Scientist: What catches my eye on this target is a phenylalanine at the end of a helix, with a lysine just beyond it in a loop. It offers a binder a greasy aromatic face with a positive charge close by. Here are the sequences of the target, a bacterial polysaccharide deacetylase, and of the 66-residue minibinder we start from.
Target: MYHYIRNNPDPNDTLGDDLSVSHDNFKDQLTYLKSHGFTTVSLDDLVLALTGSRDLPQKPIILTFDDGYDDMYTTAYPLLRDNGMVATSYVVTGFIAKAGYMDERAITELDKSGVVTIGSHTQYHVDLSKQTSKRAATEIIESKKKLEQLLGHTVNHFCYPSGKYTDEVVTAVNGAGYLTATTVDPGNTHTYNDRLTLTRVRIHGNTTIEKFGQLVN
Starting binder: MYEFTPEEKKALRKFVKRKRKEYEGQPVDFDLLLEIAKEYLKEQGLSSKSFIMIDLRSEIYNFYFE

A model of the two together, with the target as the first chain:
């Protein structure tokens, strides 16, 4: 789980340090994965494996990027492409084309490249556990519709903002037609039954390459 | 993800309820949430930091519709 791929623009911002993986650190992490026999796969590949339609490679890894920051397009995407790797980007649809966020052209280019799978992260990055059922459903459904209108195909992958959800919210995500949904809960074991509450491993800005190796093994 | 303290949440809730009244009738979108966030940080004597803005807008959304 990644957020920013950039140098922290304010060295006194400790939250910024935590959220920001530098270009060079991200490149070193991709090199680590490649040299240690990892194969990046999509969430679509995961769904096919969980339904018995496809085998995953020996050391599969899914790279995910939250919030839809423009450095997903400007920095992460070229590095992924140049390494023959794939990833997933969760887009907050109400933030498209706002300062610091990807515009429609960038999102469409990522999608058409086959390198980046586009998922939804709600309209406004809301804590869905704090919303009425109607407002949560609106955030879930309208963000899906917006992305599908933009991309011209179904959008099958969701991410709960801040990892906040309830059983009712999970039911709404299922009812909207999403095939997977990711959380911030730590873990790396996935089943078909847990496909709407997938766990993730968080990557911090200060993660050393040694610690990164421990997190992914 | 930034976790707000109970004291920060209390101050923010009061601020947002006041702004909800001020902005009554305007659609709640990115621009409104951002404007309220900037006004809050200015009132608190804090600089805008890009990394807490998404969490701050999320909490503003919560209290706006509370």
């Amino acid at each position: 789980m990644y957020h920013y791929i950039r140098n922290n623009p304010d060295p006194n911002d400790t939250l910024g340090d935590d959220l920001s993986v530098s270009h060079d650190n991200f490149k070193d992490q991709l090199t680590y994965l490649k040299s240690h026999g990892f194969t990046t796969v999509s969430l679509d590949d995961l769904v096919l494996a969980l339904t018995g339609s496809r085998d995953l490679p020996q050391k599969p890894i899914i790279l995910t990027f939250d919030d839809g920051y423009d450095d997903m397009y400007t920095t992460a995407y070229p590095l992924l492409r140049d390494n023959g790797m794939v990833a997933t980007s969760y887009v907050v649809t109400g933030f498209i084309a706002k300062a610091g966020y990807m515009d429609e052209r960038a999102i469409t280019e990522l999608d058409k490249s086959g390198v980046v799978t586009i998922g939804s992260h709600t309209q406004y990055h809301v804590d869905l556990s704090k919303q009425t059922s109607k407002r949560a459903a609106t955030e879930i459904i309208e963000s899906k519709k917006k992305l599908e209108q933009l991309l011209g195909h179904t959008v099958n992958h969701f991410c709960y903002p801040s990892g906040k959800y309830t059983d009712e919210v999970v039911t709404a995500v299922n009812g909207a037609g999403y095939l997977t949904a990711t959380t911030v809960d730590p873990g790396n074991t996935h089943t078909y039954n847990d496909r709407l509450t997938l766990t993730r491993v968080r990557i911090h800005g200060n993660t050393t390459i040694e610690k990164f190796g421990q997190l992914v093994n | 993800m930034y976790e707000f303290t109970p004291e920060e949440k209390k101050a923010l809730r009061k601020f947002v309820k006041r702004k909800r009244k001020e902005y009554e009738g305007q659609p709640v979108d990115f621009d409104l949430l951002l404007e309220i966030a900037k006004e809050y940080l200015k009132e608190q004597g804090l600089s805008s930091k890009s990394f807490i803005m998404i969490d701050l807008r999320s909490e503003i959304y919560n209290f706006y519709f509370e």

Colleague: That phenylalanine is the target's Phe95, and the lysine is Lys98. In the starting model, binder Phe30 packs against both, and binder Ile54 reaches Phe95 too. Around them, the target presents Tyr124 and His125, the basic Lys130 and Arg135, and an acidic patch at Asp10 and Asp13. One caution: every structure and every outcome we discuss is computed, and nothing has been measured. All mutations are in the binder.

Scientist: Take V28W first. Val28 sits in the loop before helix 2 and makes only marginal contact with the target's Tyr124. What does a large aromatic do there?

Colleague: Predicted affinity falls sharply, so the starting design remains the current lead. The model finds no reliable placement for the variant, leaving no new contacts to read. Perhaps Trp is simply too bulky for this spot.

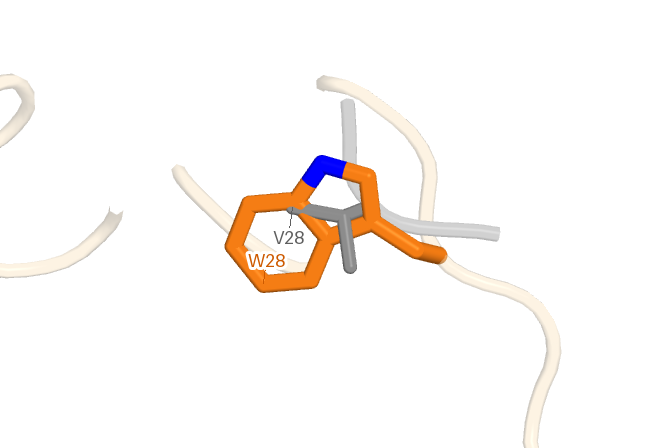
Close-up of V28W, with the old side chain in gray and the new one in orange; target residues would be blue, but none is close enough to be drawn. The close-ups each come from a single predicted structure, whose polar contacts are dashed; some don't hold up in repeat predictions, and the text doesn't count them.

Scientist: Next is F30Q, on helix 2. Phe30 is the residue lying against the target's Phe95 and Lys98.

Colleague: This design underperforms in silico by a wide margin, and the lead stays put. Again the binding mode is not reliably predicted. Gln has no aromatic ring to offer Phe95, which likely costs a good deal here.

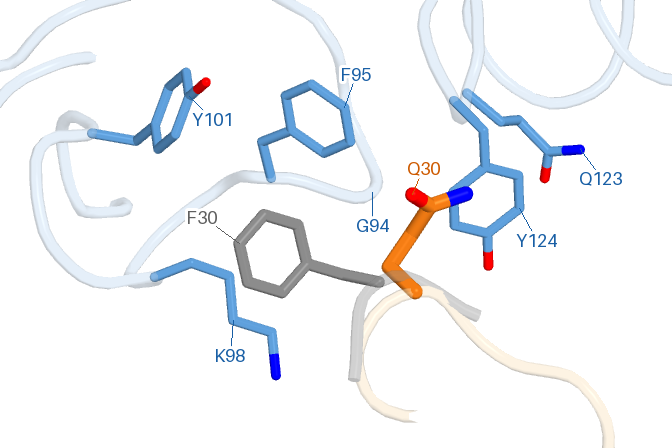
Close-up of F30Q, laid onto the earlier design's pose, near the target's Phe95, Lys98 and Tyr124.

Scientist: And F30Y, at the same position, with the same starting contacts?

Colleague: Predicted affinity rises, and F30Y becomes the current lead. Tyr30 still packs on the target's Phe95 and Lys98, while binder Phe51 gives up its contacts with the target's Arg6 and Pro9. Tyr keeps the ring and adds a polar hydroxyl, which may suit a site that is part greasy, part charged, though no new contact shows it.

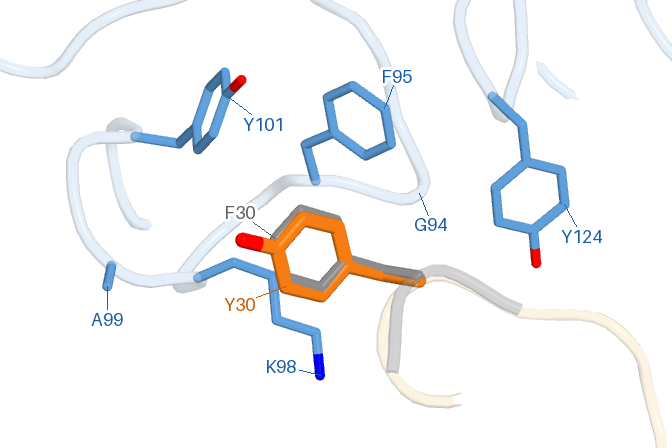
Close-up of F30Y near the target's Phe95, Lys98 and Tyr101.

Scientist: Now D55E, on helix 3. Asp55 only grazes the target's His125 and Ser162, and Glu has the same charge on a longer side chain.

Colleague: It underperforms the current lead in silico, so Asp55 stays. Yet Glu55 gains a hydrogen bond to the target's Ser162, and binder Glu3 gains a salt bridge with the target's Lys164. The contacts don't explain the drop; extra bonds in a model need not mean a better prediction.

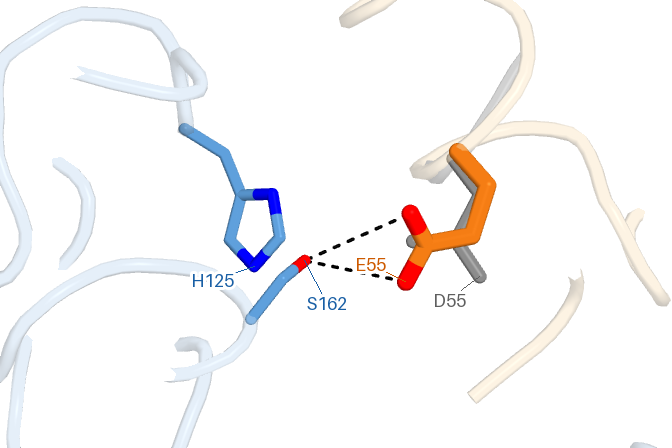
Close-up of D55E near the target's His125 and Ser162.

Scientist: What about K49H? Lys49 is in the loop before helix 3 and forms a salt bridge with the target's Asp10.

Colleague: Predicted affinity falls, and Lys49 is kept. His49 loses the salt bridge and makes only slight contact with the target's Asp13, although binder Phe51 regains Pro9. His is usually less positively charged than Lys, so it may answer this acidic patch less well.

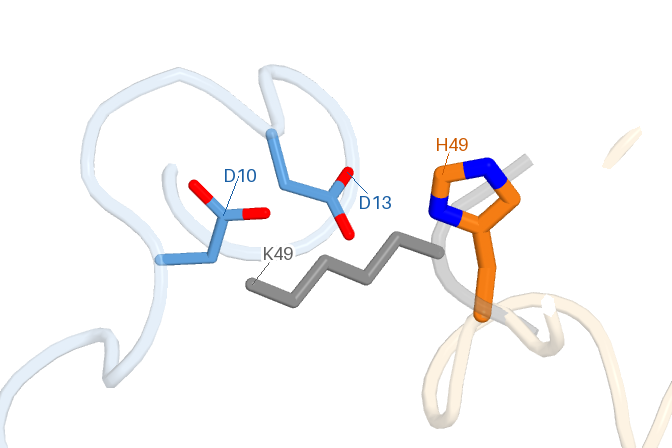
Close-up of K49H near the target's Asp10 and Asp13.

Scientist: The following design has three mutations: D29E, R57K and F65I. Asp29 packs on the target's Tyr124, Arg57 hydrogen-bonds to Tyr101, and Phe65, near the end of helix 3, packs on Arg135.

Colleague: Predicted affinity drops steeply, and the lead is unchanged. The model no longer settles on a trustworthy pose. Each swap looks mild, but F65I does remove an aromatic ring from beside Arg135. With three changes at once, the blame can't be assigned.

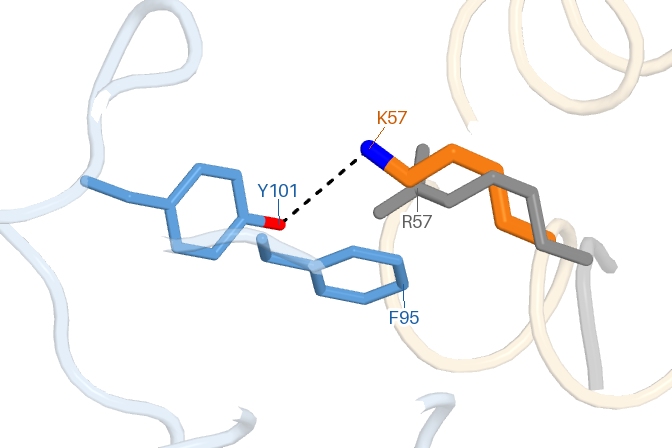
Close-up of R57K near the target's Phe95 and Tyr101.

Scientist: Another triple: E3L, V28A and Y30F. Glu3 and Val28 have only marginal contacts, with the target's Lys164 and Tyr124, while Tyr30 packs on Phe95 and Lys98.

Colleague: This one falls far behind the current lead in silico and is dropped, with no dependable interface predicted. There is a useful clue, though. Y30F alone would restore the starting design, which had a well-defined interface. So E3L, V28A or the two together probably contribute to the collapse, but we can't say which.

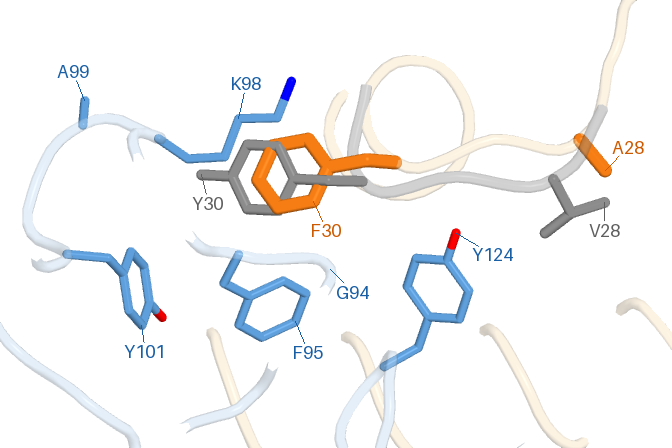
Close-up of Y30F and V28A near the target's Phe95, Lys98 and Tyr124.

Scientist: Then R57D by itself, replacing the Arg that hydrogen-bonds to the target's Tyr101.

Colleague: A large predicted loss of affinity, so Arg57 remains. The interface can't be modelled with confidence. A short, negatively charged side chain is probably a poor substitute beside the target's aromatic Tyr101 and Phe95.

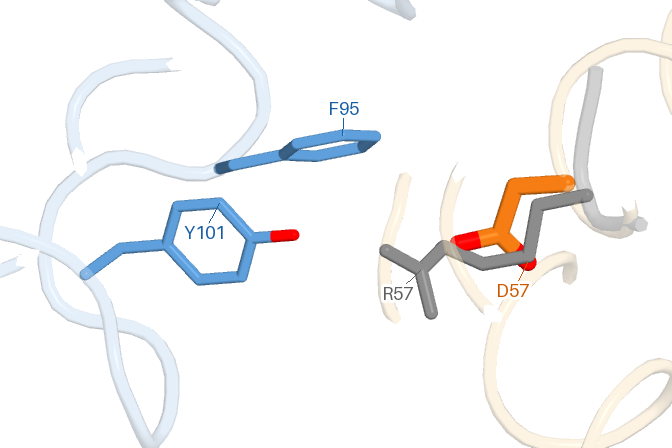
Close-up of R57D near the target's Phe95 and Tyr101.

Scientist: L34N is on helix 2, where Leu34 has no lasting contact with the target. Does a polar residue matter there?

Colleague: It does: L34N outperforms the lead in silico and becomes the current lead, carrying F30Y with it. Asn34 doesn't touch the target either; the only change listed is that binder Phe51 packs on the target's Pro9 again. A polar side chain may simply be more at ease than Leu if the position faces water.

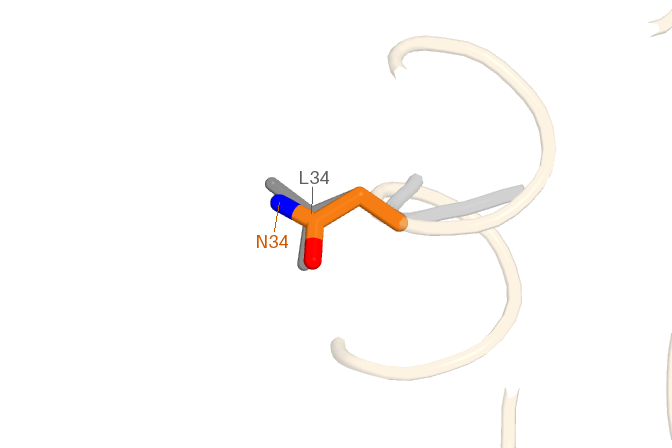
Close-up of L34N, with no target residue close enough to be drawn.

Scientist: Back to position 49 with K49R. In the current lead, Lys49 makes only light contact with the target's Asp13.

Colleague: Predicted affinity holds steady, and the lead keeps Lys49. Arg49 does form a salt bridge with Asp13, but it brings no visible gain. Both side chains are positively charged, which may be why they are interchangeable here.

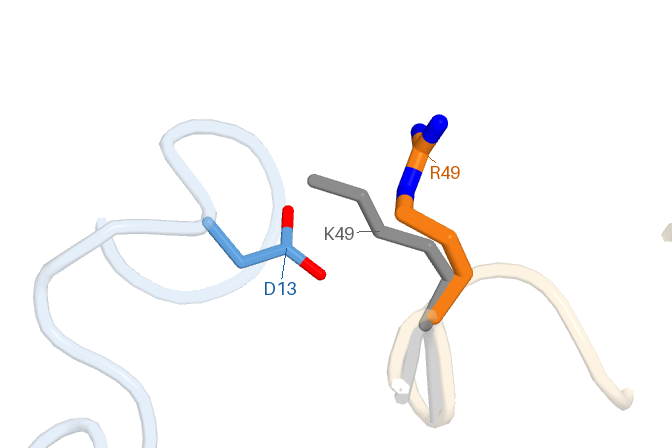
Close-up of K49R near the target's Asp13.

Scientist: Now M1W, L33N and F51I together. Met1 packs on the target's Ser162 and Leu33 on Tyr124, while Phe51 spreads over Tyr4, Pro9, Asp13, Leu15 and Gly16.

Colleague: The design underperforms badly in silico and is set aside. Trp1 moves to the target's Val184 and Arg202, Asn33 has no stable partner, and Ile51 keeps only Asp13 and Leu15. Elsewhere, binder Ser58 loses its hydrogen bond to His125, and Tyr61 loses Arg135. Less greasy contact probably hurts, but the three mutations can't be separated.

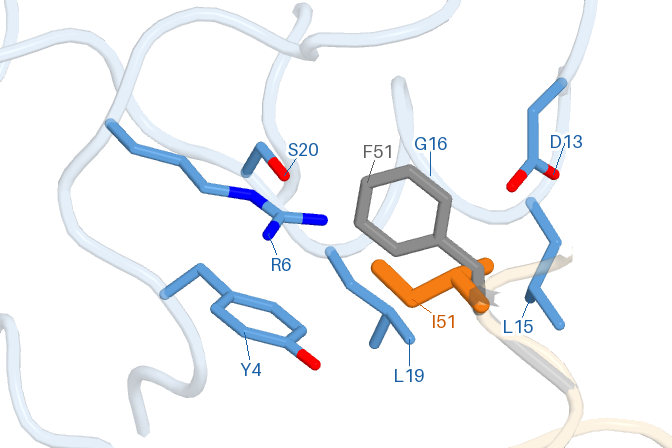
Close-up of F51I near the target's Tyr4, Asp13 and Leu15.

Scientist: L33K tests position 33 alone, where Leu33 packs on the target's Tyr124.

Colleague: Predicted affinity falls heavily, and Leu33 stays. No firm binding pose emerges. Lys puts a charge where a greasy side chain had met an aromatic one, a likely reason for the loss.

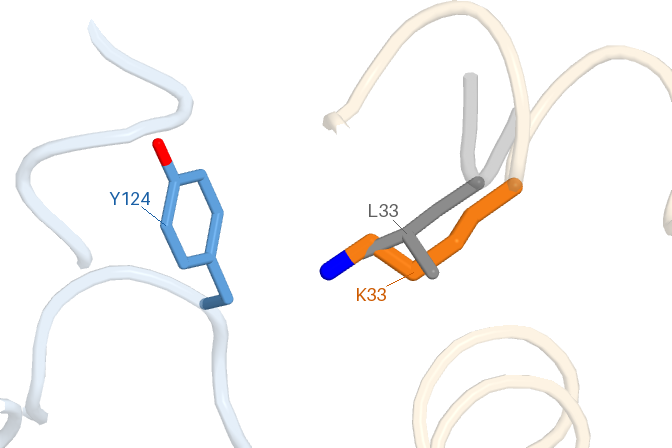
Close-up of L33K near the target's Tyr124.

Scientist: Another set: K10R, K14E and E59Q. Lys10 and Lys14, on helix 1, have no settled contacts, while Glu59 forms a salt bridge with the target's Lys130.

Colleague: No real change in predicted affinity, so the lead stands. Arg10 and Glu14 still lack partners, and Gln59, having no charge, loses the salt bridge. Either that bridge adds little, or the helix 1 mutations offset its loss; this design can't tell us.

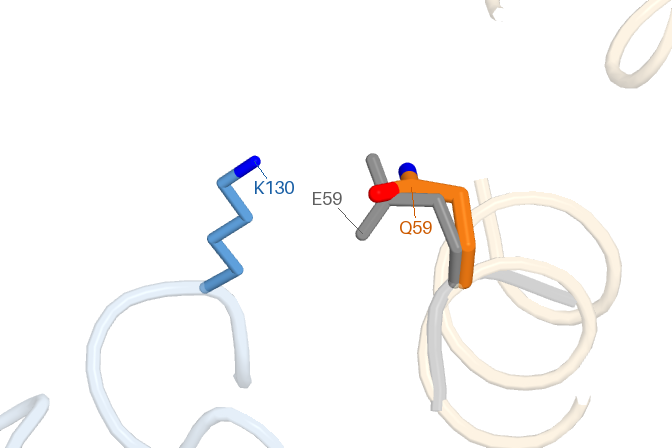
Close-up of E59Q near the target's Lys130.

Scientist: K49H returns, now with R57Y and F65Y. Lys49 lightly touches the target's Asp13, Arg57 hydrogen-bonds to Tyr101, and Phe65 packs on Arg135.

Colleague: Together they outperform the lead in silico and become the current lead. His49 now packs on and hydrogen-bonds to the target's Asp10, Tyr57 packs on Phe95, and Tyr65 stays on Arg135. Binder Leu33 also gains Phe95, though Asp31 loses its salt bridge with Lys98. More aromatic contact around Phe95 may help, but the credit belongs to the set, particularly as K49H alone did worse in an earlier background.

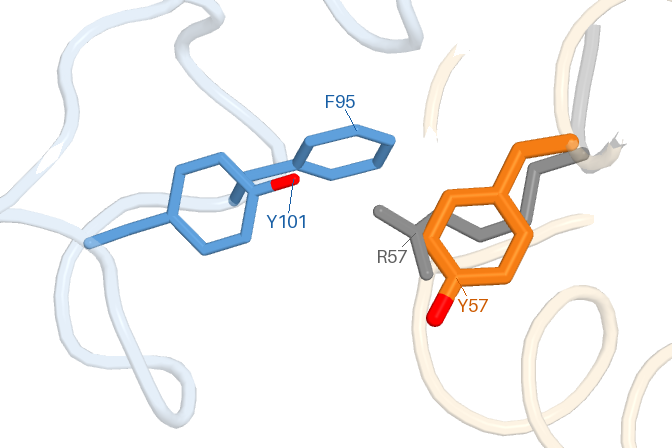
Close-up of R57Y near the target's Phe95 and Tyr101.

Scientist: Next, L33N, E59T and Y65D. Leu33 now packs on the target's Phe95 and Tyr124, Glu59 bridges to Lys130, and Tyr65 packs on Arg135.

Colleague: Predicted affinity plunges, and none of the three is carried forward. The model can't place the binder convincingly. Two greasy or aromatic contacts are exchanged for small polar or charged groups, a plausible cause, but the shares are unknown.

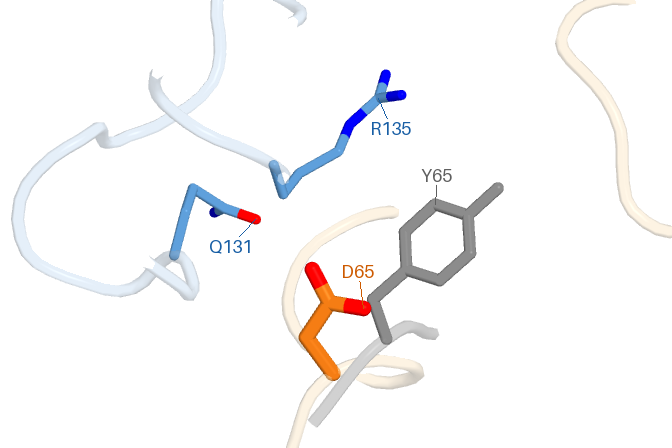
Close-up of Y65D near the target's Gln131 and Arg135.

Scientist: L33I is gentler. Would Ile keep Leu33's hold on the target's Phe95 and Tyr124?

Colleague: No, and the design trails the lead by a wide margin in silico. Ile33 loses steady contact with both, while binder Met1 picks up Val184. Since Ile is about as greasy as Leu, side-chain shape probably matters here as well.

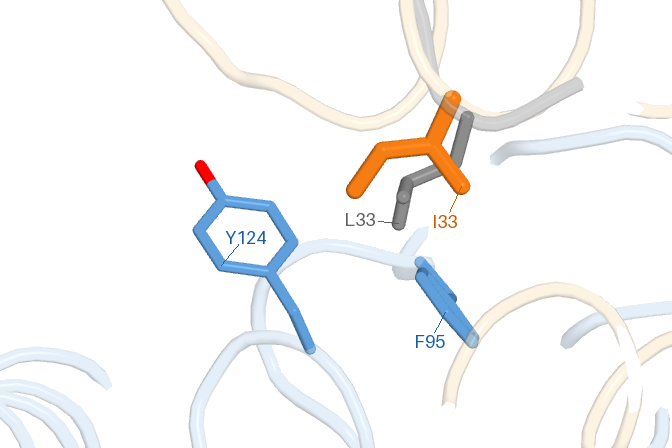
Close-up of L33I near the target's Phe95 and Tyr124.

Scientist: V28K puts a long, charged side chain where Val28 only brushes the target's Tyr124.

Colleague: Predicted affinity falls far, and Val28 is retained. Lys28 finds no stable partner. Binder Ser50 and the backbone of Phe51 gain hydrogen bonds to the target's Asp13, and Phe51 packs on Asn8, but Leu33 loses Phe95 and Tyr124, and Tyr61 also loses Tyr124. The new polar contacts apparently don't repay that lost packing.

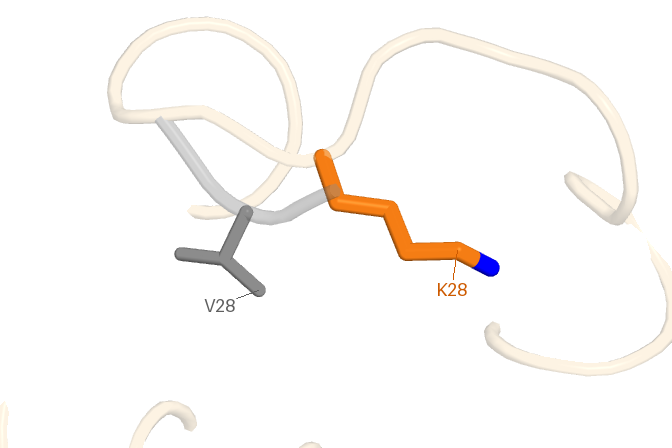
Close-up of V28K, with the old binder laid onto the new pose and no target residue close enough to be drawn.

Scientist: And D29P? Asp29 packs on the target's Tyr124, just ahead of helix 2.

Colleague: This too is much worse in silico, so Asp29 stays. Pro29 has no lasting contact. Binder Asp31 regains Lys98, Phe51 regains Asp13, and Ser58 exchanges its bond to the His125 side chain for one to the backbone of Asp127. Pro is rigid and uncharged, so it may disturb this turn as well as lose the contact.

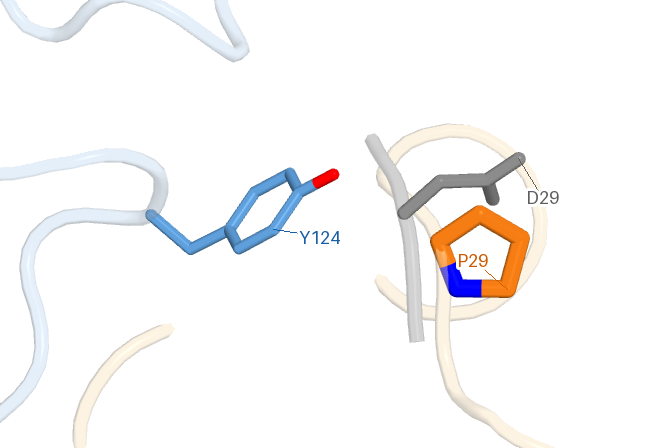
Close-up of D29P near the target's Tyr124.

Scientist: So which design stands at the end, and how does it compare with the start?

Colleague: The one carrying F30Y, L34N, K49H, R57Y and F65Y. Its predicted affinity is far above the starting design's, and its modelled interface is well defined.
Final binder: MYEFTPEEKKALRKFVKRKRKEYEGQPVDYDLLNEIAKEYLKEQGLSSHSFIMIDLYSEIYNFYYE

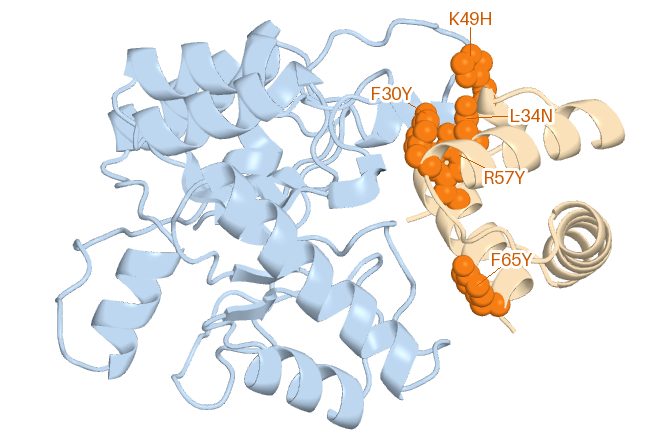
The whole final complex, with the target in pale blue, the binder in pale orange and the side chains that differ from the start as orange spheres.

Scientist: What, then, does this target want from a binder?

Colleague: Above all, the predictions favor greasy and aromatic packing around the target's Phe95 and Tyr124. Position 30 wants an aromatic ring, with Tyr preferred to Phe and Gln a poor choice. Position 33 wants Leu: Lys and Ile each fail alone, and Asn appears only in failing sets. Tyr57 serves well within its set, whereas Asp there does badly by itself.

Scientist: And around that core?

Colleague: Tyr65 suits Arg135, though every mutation there came with others. Near Asp10 and Asp13, position 49 accepts Lys or Arg equally, and His pays off only alongside Tyr57 and Tyr65. Ile54, Ser58 and Tyr61 hold much of the helix 3 contact but were never mutated, so their importance is inferred from the model. The Glu59 salt bridge looks optional at best.

Scientist: What should be avoided?

Colleague: Trp or Lys at position 28, Pro at 29 and, more mildly, Glu at 55. Beyond the contacts, Asn34 suggests that a polar residue away from the target can help. And a new hydrogen bond or salt bridge is weak evidence by itself: several designs gained one and still fell behind.